Researcher: The target is a YpoC family protein from Sporosarcina, possibly a single domain of it, and the binder is a 69-residue minibinder.

Target sequence: MMSFHPSRENLESFQNDWIVLKGKLAIAFSEENQKKSDLMREAIGLYHSFISTFTRDVATSDDEGMDIRPLNAKERLRFIEEKMSGRFAFIQLDALFSEAMKKAASQLARIHR

Starting binder: NSSDEDEYIEEAKEWYPEMKTFKELLKKEIKKSDEDSKDKKFPKRIAKELLKKYDKFIEDLEEILKKNQ

Folding the sequences together gives this model.
């Protein structure tokens, strides 16, 4: 099994992708644009891709394993998905991203010592 | 009473009990971590920061619901 080690470049790429998408979401909700739900689905997909890239159960790796999932993430994300057309769901998804990115940066800093 | 205001109130009515549930679950995890002398696995500092964010959001929801009773 091949070992995969996410990098600062990967983190920066996800951060930039989220900044762009968050801007689109802010406009869509501000204008009550019908694209709100489609953009939220895209954002939730980006969140899953980010978590998947930086959260590894690495039983076959010499790394400890890396877990950037926010606290209570499963319960929070379920409700976000149920209410994804509402701006509170957008606010809560942004909170999940922010928490996961903070954990990713911290865990990458530990690895790069 | 605009349709935007009604939508906001309905969203707040839905999120308020859910956020209170999230808050109570998190408080229980912090308390369990304080009582368990094992001490290293639970990220207490991050959990306490999250609890403050929950409190702020809950306060915002209460304000919305109070204004529109």
């Amino acid at each position: 099994m091949m070992s995969f080690h996410p990098s600062r470049e990967n983190l920066e790429s996800f951060q930039n992708d989220w900044i762009v998408l968050k801007g689109k979401l802010a406009i869509a909700f501000s204008e009550e644009n019908q694209k709100k739900s489609d953009l939220m689905r895209e954002a939730i997909g980006l969140y899953h891709s980010f978590i998947s890239t930086f959260t590894r159960d690495v039983a076959t790796s010499d790394d400890e394993g890396m877990d950037i999932r926010p606290l209570n993430a499963k319960e929070r994300l379920r409700f976000i998905e149920e209410k994804m057309s509402g701006r509170f769901a957008f606010i809560q998804l942004d909170a999940l991203f922010s928490e996961a990115m903070k954990k990713a940066a911290s865990q990458l800093a530990r690895i790069h010592r | 009473n605009s349709s935007d205001e009604d939508e906001y109130i309905e969203e707040a009515k839905e999120w308020y009990p859910e956020m209170k549930t999230f808050k109570e679950l998190l408080k229980k995890e912090i308390k369990k971590s304080d009582e368990d002398s094992k001490d290293k696995k639970f990220p207490k500092r991050i959990a306490k920061e999250l609890l403050k964010k929950y409190d702020k959001f809950i306060e915002d929801l209460e304000e919305i619901l109070k204004k529109n009773q």

What is the site like?

Modeller: It is a largely helical surface with neighbouring loops. The target presents aromatic Phe79 and Phe88, loop residue Leu71, and polar groups such as Lys83, Arg87 and Gln92 to the binder's two helices. All structures and binding effects here are computed predictions, with no experimental measurements behind them. Each design is compared with the reference, the best design so far.

Researcher: What does E14W do in the binder's first helix?

Modeller: It is predicted to be strongly deleterious. Glu14 lies against the target's Lys83 and forms a salt bridge with it. With tryptophan, no reliable bound arrangement emerges, possibly because a bulky, uncharged ring cannot replace that pairing.

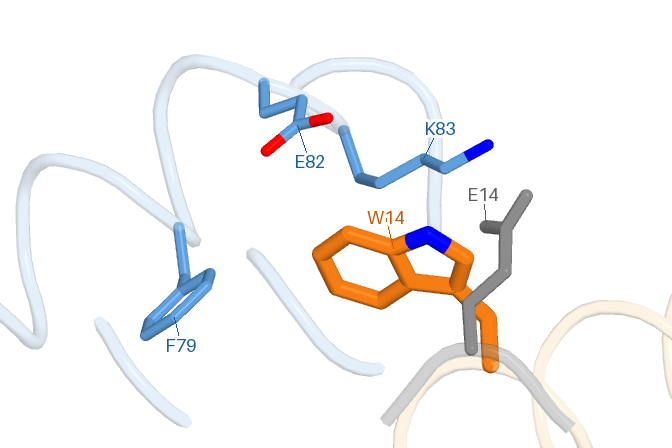
E14W near target Phe79, Glu82 and Lys83, with the old side chain gray, the new one orange and target residues blue. Throughout, dashed lines are the polar contacts of just the one model drawn; the discussion ignores those that don't recur across predictions.

Researcher: And W15L, next door?

Modeller: That too is predicted to be strongly deleterious. Trp15 nestles among the target's Phe79, Ile80, Lys83, Phe88, Ala89 and Gln92. Leucine is hydrophobic but probably too small to span them, and the binder's placement becomes uncertain.

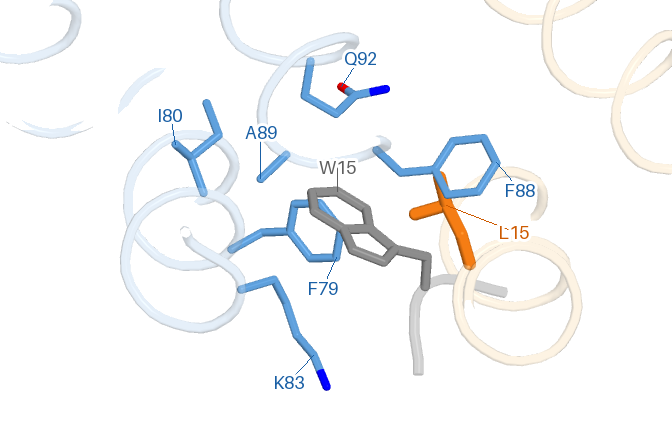
W15L with target Phe79, Ile80, Lys83, Phe88, Ala89 and Gln92.

Researcher: What about L25I and E29K together, further along that helix?

Modeller: The pair is predicted to be beneficial and enters the reference. Neither original residue has a steady target contact. Now Ile25 grazes the target's loop residue Asn72, and Lys29 hydrogen-bonds to it. Reaching that loop may help, but neither change can be credited alone.

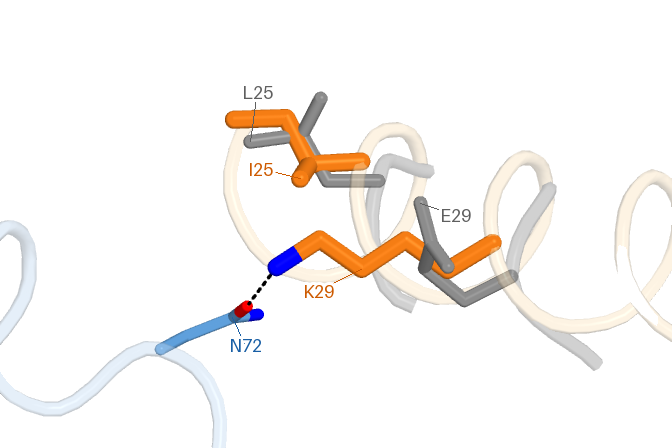
L25I and E29K with target Asn72.

Researcher: How does I46E fare in the second helix?

Modeller: It is predicted to be beneficial, so it is carried forward. Ile46 only brushes the target's Leu71. Glutamate rests against Leu71, hydrogen-bonds to its backbone and forms a salt bridge with target Lys103. The binder's Lys53 also gains a salt bridge to target Glu99. This spot seems to suit an acid, which can use polar partners that isoleucine cannot.

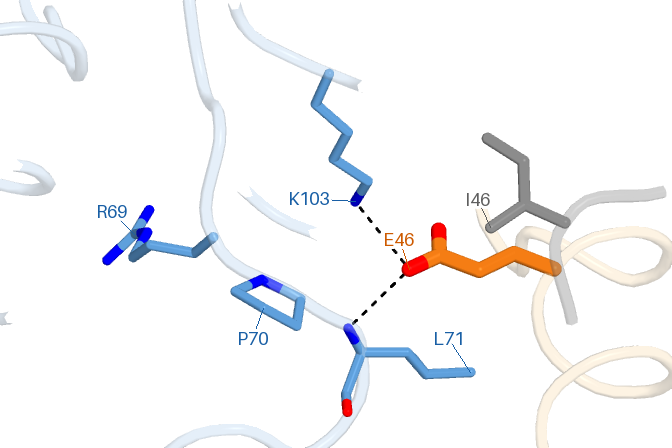
I46E with target Arg69, Pro70, Leu71 and Lys103.

Researcher: What happens with W15Y?

Modeller: The predicted effect is strongly deleterious. Tyrosine still meets the target's Phe79 and Phe88 and hydrogen-bonds to Gln92, but loses Ile80, Lys83 and Ala89. The binder's Tyr8, Glu14 and Phe57 lose some packing too. A single ring apparently cannot cover what tryptophan's fused rings do.

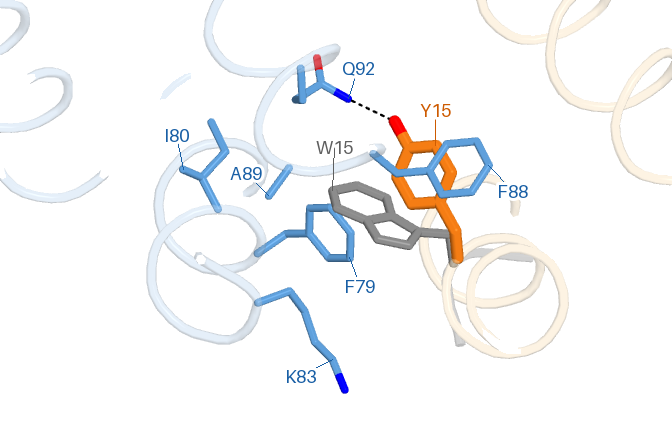
W15Y with target Phe79, Ile80, Lys83, Phe88, Ala89 and Gln92.

Researcher: And the charge reversal K23E in the first helix?

Modeller: This change is predicted to be beneficial and joins the reference. Neither lysine nor glutamate makes steady contact with the target, so the contacts do not explain the gain.

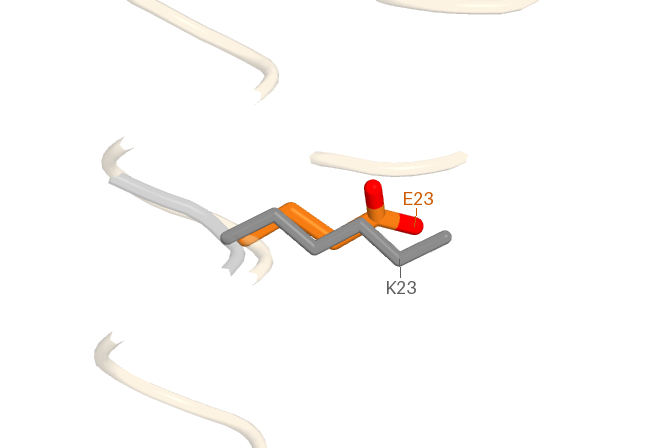
K23E, with no target residue near enough to be drawn.

Researcher: What does E18H do in the same helix?

Modeller: It is predicted to be deleterious, and Glu18 stays. Both side chains lie against the target's Phe79, so packing does not account for the difference. Losing a negative charge near the target's basic residues may matter.

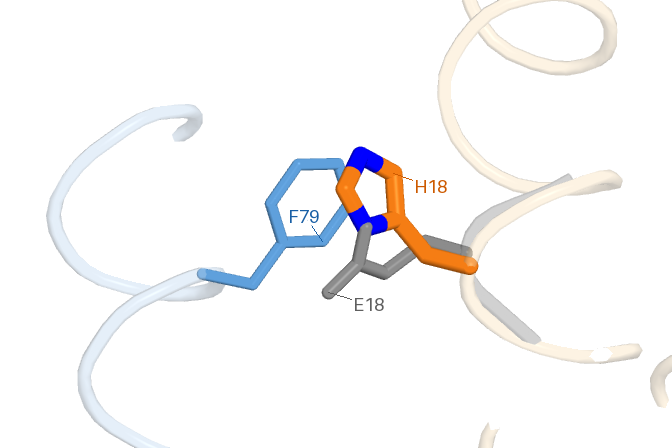
E18H with target Phe79.

Researcher: Suppose E18H is combined with F57Q in the second helix?

Modeller: Together they are predicted to be strongly deleterious. His18 still meets the target's Phe79. Phe57 packs against target Phe88 and Gln92, whereas Gln57 offers only a hydrogen bond to Gln92. The binder's Tyr8 also loses its hydrogen bond to target Arg87. Since E18H alone costs less, F57Q probably adds to the damage.

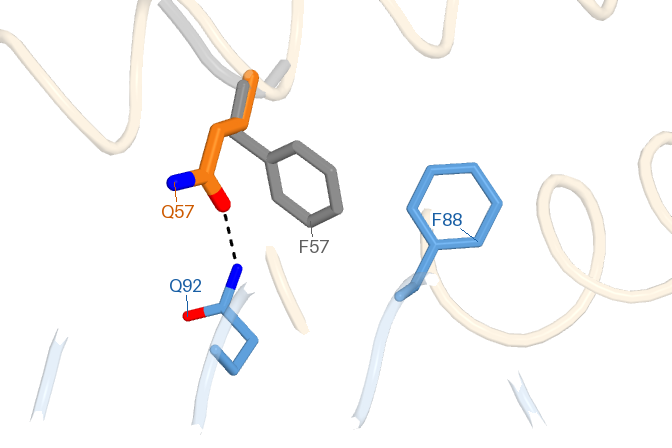
F57Q with target Phe88 and Gln92.

Researcher: And F57Q by itself?

Modeller: Alone, it is also predicted to be strongly deleterious, so it needs no help from E18H. Again a hydrogen bond to the target's Gln92 replaces the ring's packing, and Tyr8 loses its bond to target Arg87. A polar amide seems a poor substitute for an aromatic face against Phe88.

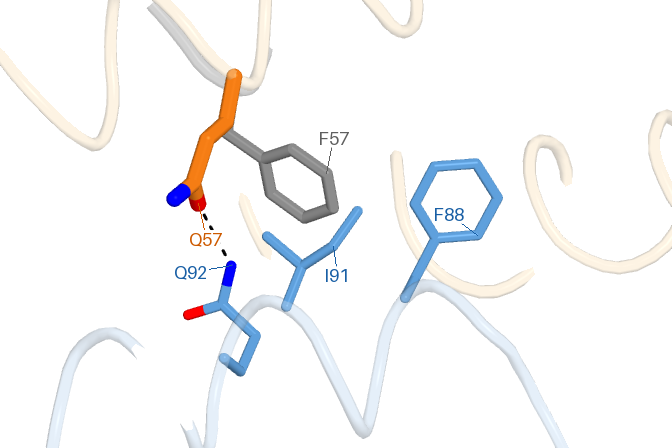
F57Q with target Phe88, Ile91 and Gln92.

Researcher: What comes of W15A?

Modeller: A strongly deleterious effect is predicted. Of tryptophan's partners on the target, alanine keeps only Phe79. The binder's Tyr8 and Ala12 pick up contact with Phe88, but that apparently cannot make up for the missing rings.

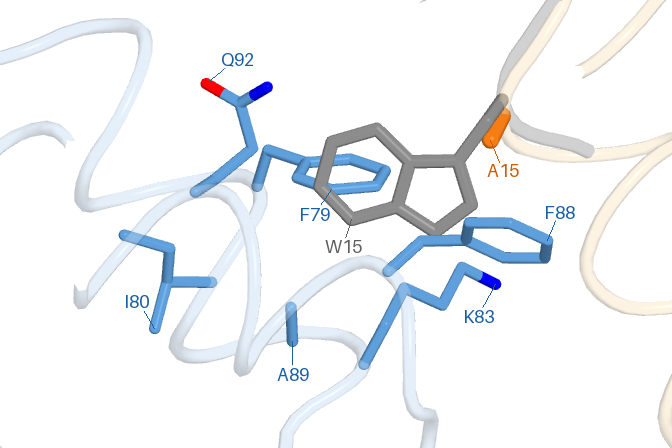
W15A with target Phe79, Ile80, Lys83, Phe88, Ala89 and Gln92.

Researcher: How about W15I?

Modeller: Isoleucine is predicted to be strongly deleterious as well. As with leucine, tryptophan's broad contact gives way to a complex that cannot be modelled with confidence. Hydrophobicity alone appears insufficient without the size and flat shape.

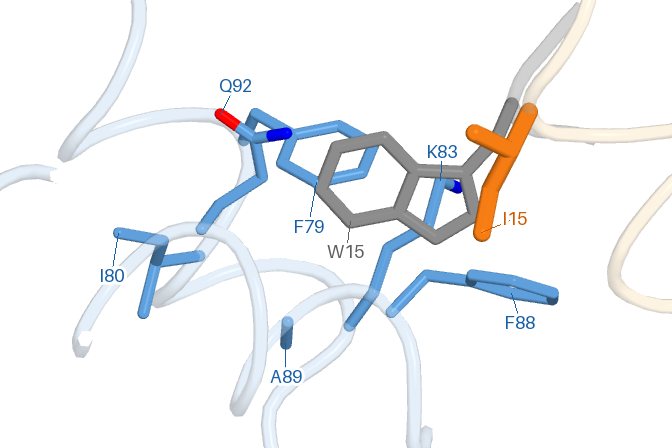
W15I with target Phe79, Ile80, Lys83, Phe88, Ala89 and Gln92.

Researcher: What about F22M in the first helix?

Modeller: F22M is predicted to be beneficial and becomes part of the reference. Both residues lie against the target's Glu75 and Arg76. A flexible methionine may fit those long side chains better than a rigid ring, though the unchanged partners leave that unsettled.

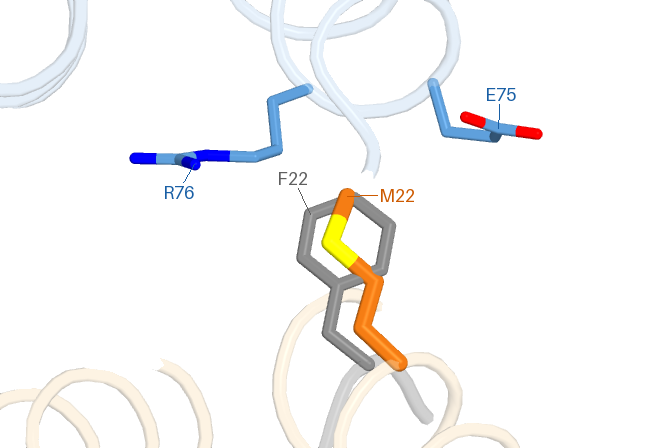
F22M with target Glu75 and Arg76.

Researcher: With Met22 in place, what does W15A do?

Modeller: It is still predicted to be strongly deleterious. Alanine touches the target's Phe79 and Phe88 but none of tryptophan's other partners, and the binder's Glu14 loses its packing and salt bridge with Lys83. That suggests Trp15 also helps hold its neighbour in position.

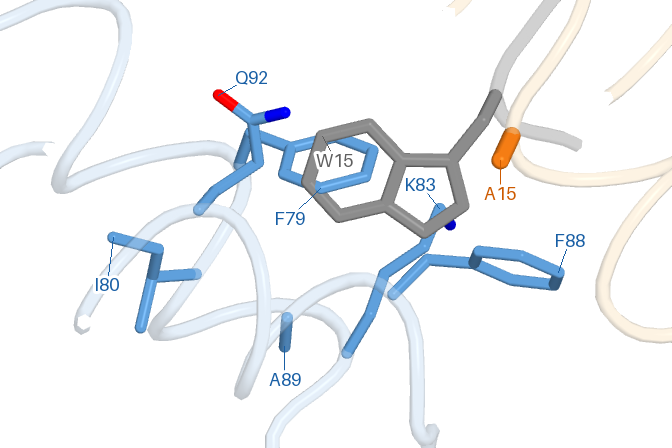
W15A with target Phe79, Ile80, Lys83, Phe88, Ala89 and Gln92.

Researcher: And D4K with E18F, both in the first helix?

Modeller: That design is predicted to be deleterious. Asp4 sits near the target's like-charged Glu32, and Lys4 removes that mismatch while only skimming Ser30, Glu32 and Arg87. In this reference, Glu18 forms a salt bridge with target Arg78. Phe18 gives that up, though it still meets Phe79. Losing the acid fits the E18H result, but the two changes here cannot be separated.

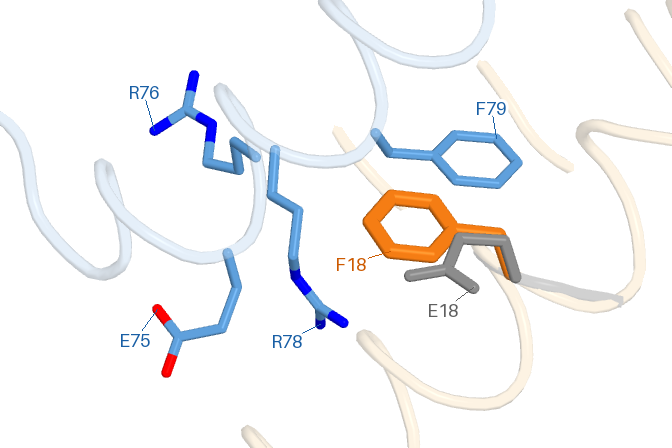
E18F with target Glu75, Arg76, Arg78 and Phe79.

Researcher: How does F57Q fare on this reference?

Modeller: The prediction remains strongly deleterious. Glutamine again trades packing against the target's Phe88 and Gln92 for a hydrogen bond to Gln92. The binder's Leu50 and Tyr54 lose contact with target Asn72, although Lys29 bonds to it, so the disturbance seems to spread along the second helix.

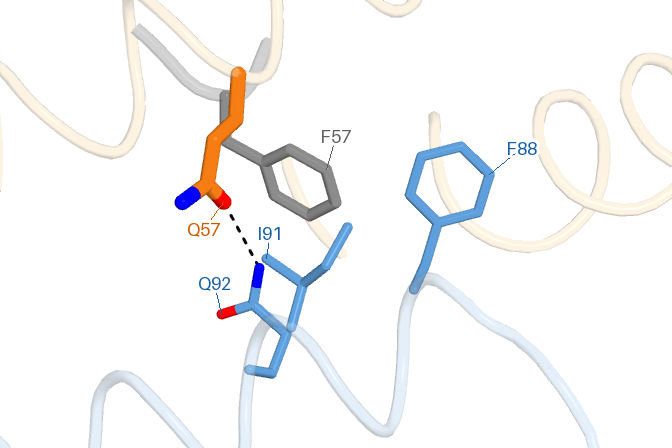
F57Q with target Phe88, Ile91 and Gln92.

Researcher: And W15L on the same reference?

Modeller: Once more it is predicted to be strongly deleterious. Without tryptophan across the target's Phe79 and Phe88, no dependable binding arrangement appears. The changes adopted elsewhere do not seem to compensate.

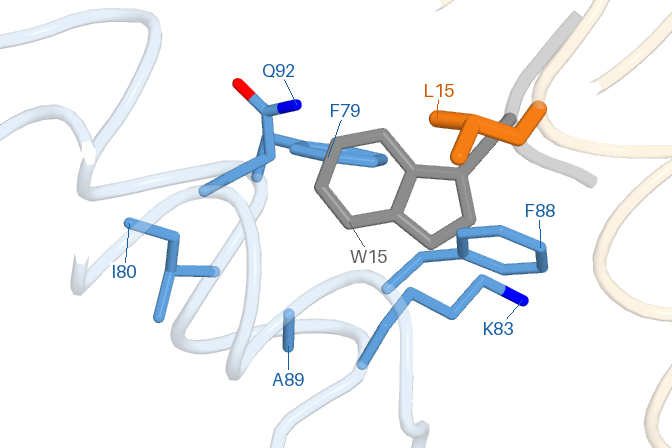
W15L with target Phe79, Ile80, Lys83, Phe88, Ala89 and Gln92.

Researcher: What does K28E do in the first helix?

Modeller: It is predicted to be neutral, and the reference keeps Lys28. Neither residue steadily touches the target. Given the different result for K23E, adding negative charge away from the interface is no general recipe.

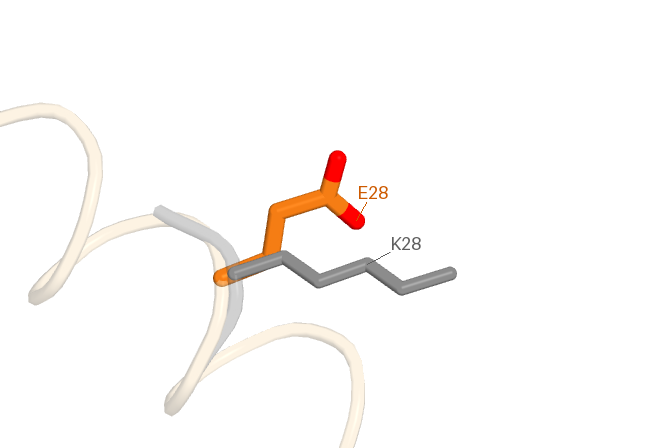
K28E, with no target residue near enough to be drawn.

Researcher: What about E11Q with L26M, also in that helix?

Modeller: The combination is predicted to be neutral and is not adopted. Like Glu11, Gln11 lies against the target's Gly86 and Phe88 and hydrogen-bonds to the Arg87 backbone, but it loses the bond to the Phe88 backbone. Met26 settles against target Leu71 and Asn72, which Leu26 only grazes, while the binder's Leu50 loses Asn72. Small gains and losses may cancel.

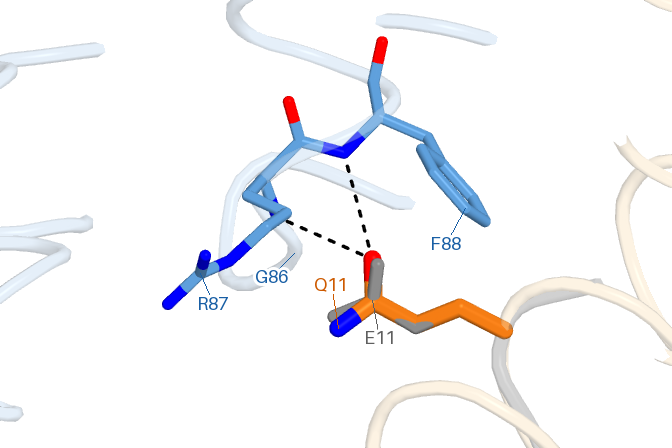
E11Q with target Gly86, Arg87 and Phe88.

Researcher: And E46K with L50P in the second helix?

Modeller: These are predicted to be strongly deleterious together. Lys46 loses glutamate's hold on the target's Leu71 and Lys103. Leu50 packs against Leu71 and Asn72, whereas Pro50 makes only glancing contact with Leu71 and Glu99. The salt bridge from binder Lys53 to target Glu99 also disappears. Lysine may be repelled by Lys103, and proline tends to disrupt helices, so either could be responsible.

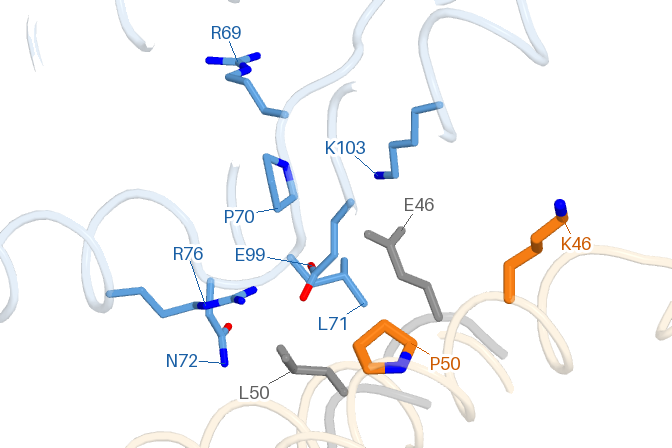
E46K and L50P with target Arg69, Pro70, Leu71, Asn72, Arg76, Glu99 and Lys103.

Researcher: Which design is best overall?

Modeller: The one carrying F22M, K23E, L25I, E29K and I46E. It is predicted to be far better than the start, with a confidently modelled interface, although Ile25 and Lys29 show no steady target contact in it.

Final binder: NSSDEDEYIEEAKEWYPEMKTMEEILKKKIKKSDEDSKDKKFPKREAKELLKKYDKFIEDLEEILKKNQ

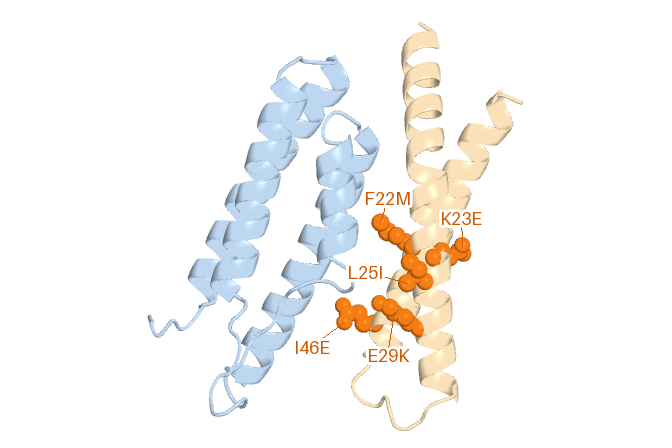
The whole final complex, with the target pale blue, the binder pale orange and side chains that differ from the start as orange spheres.

Researcher: So what does this target want from a binder?

Modeller: The predictions favor an aromatic core, with binder Trp15 spanning the target's Phe79-to-Gln92 patch and Phe57 against Phe88 and Gln92. Around it they favor glutamates facing basic target residues: Glu14 to Lys83, Glu18 to Arg78, and Glu46 to Lys103 and the Leu71 backbone. Methionine is preferred to phenylalanine at binder position 22, and glutamate to lysine at 23, for reasons the contacts leave open. The modelled interface also uses binder Glu11 against the Arg87 and Phe88 backbone, Leu50 against Leu71 and Asn72, and Lys53 opposite Glu99.

They argue against smaller residues at binder position 15, even tyrosine, against glutamine at 57, against rings replacing the acids at 14 or 18, and against combining lysine at 46 with proline at 50.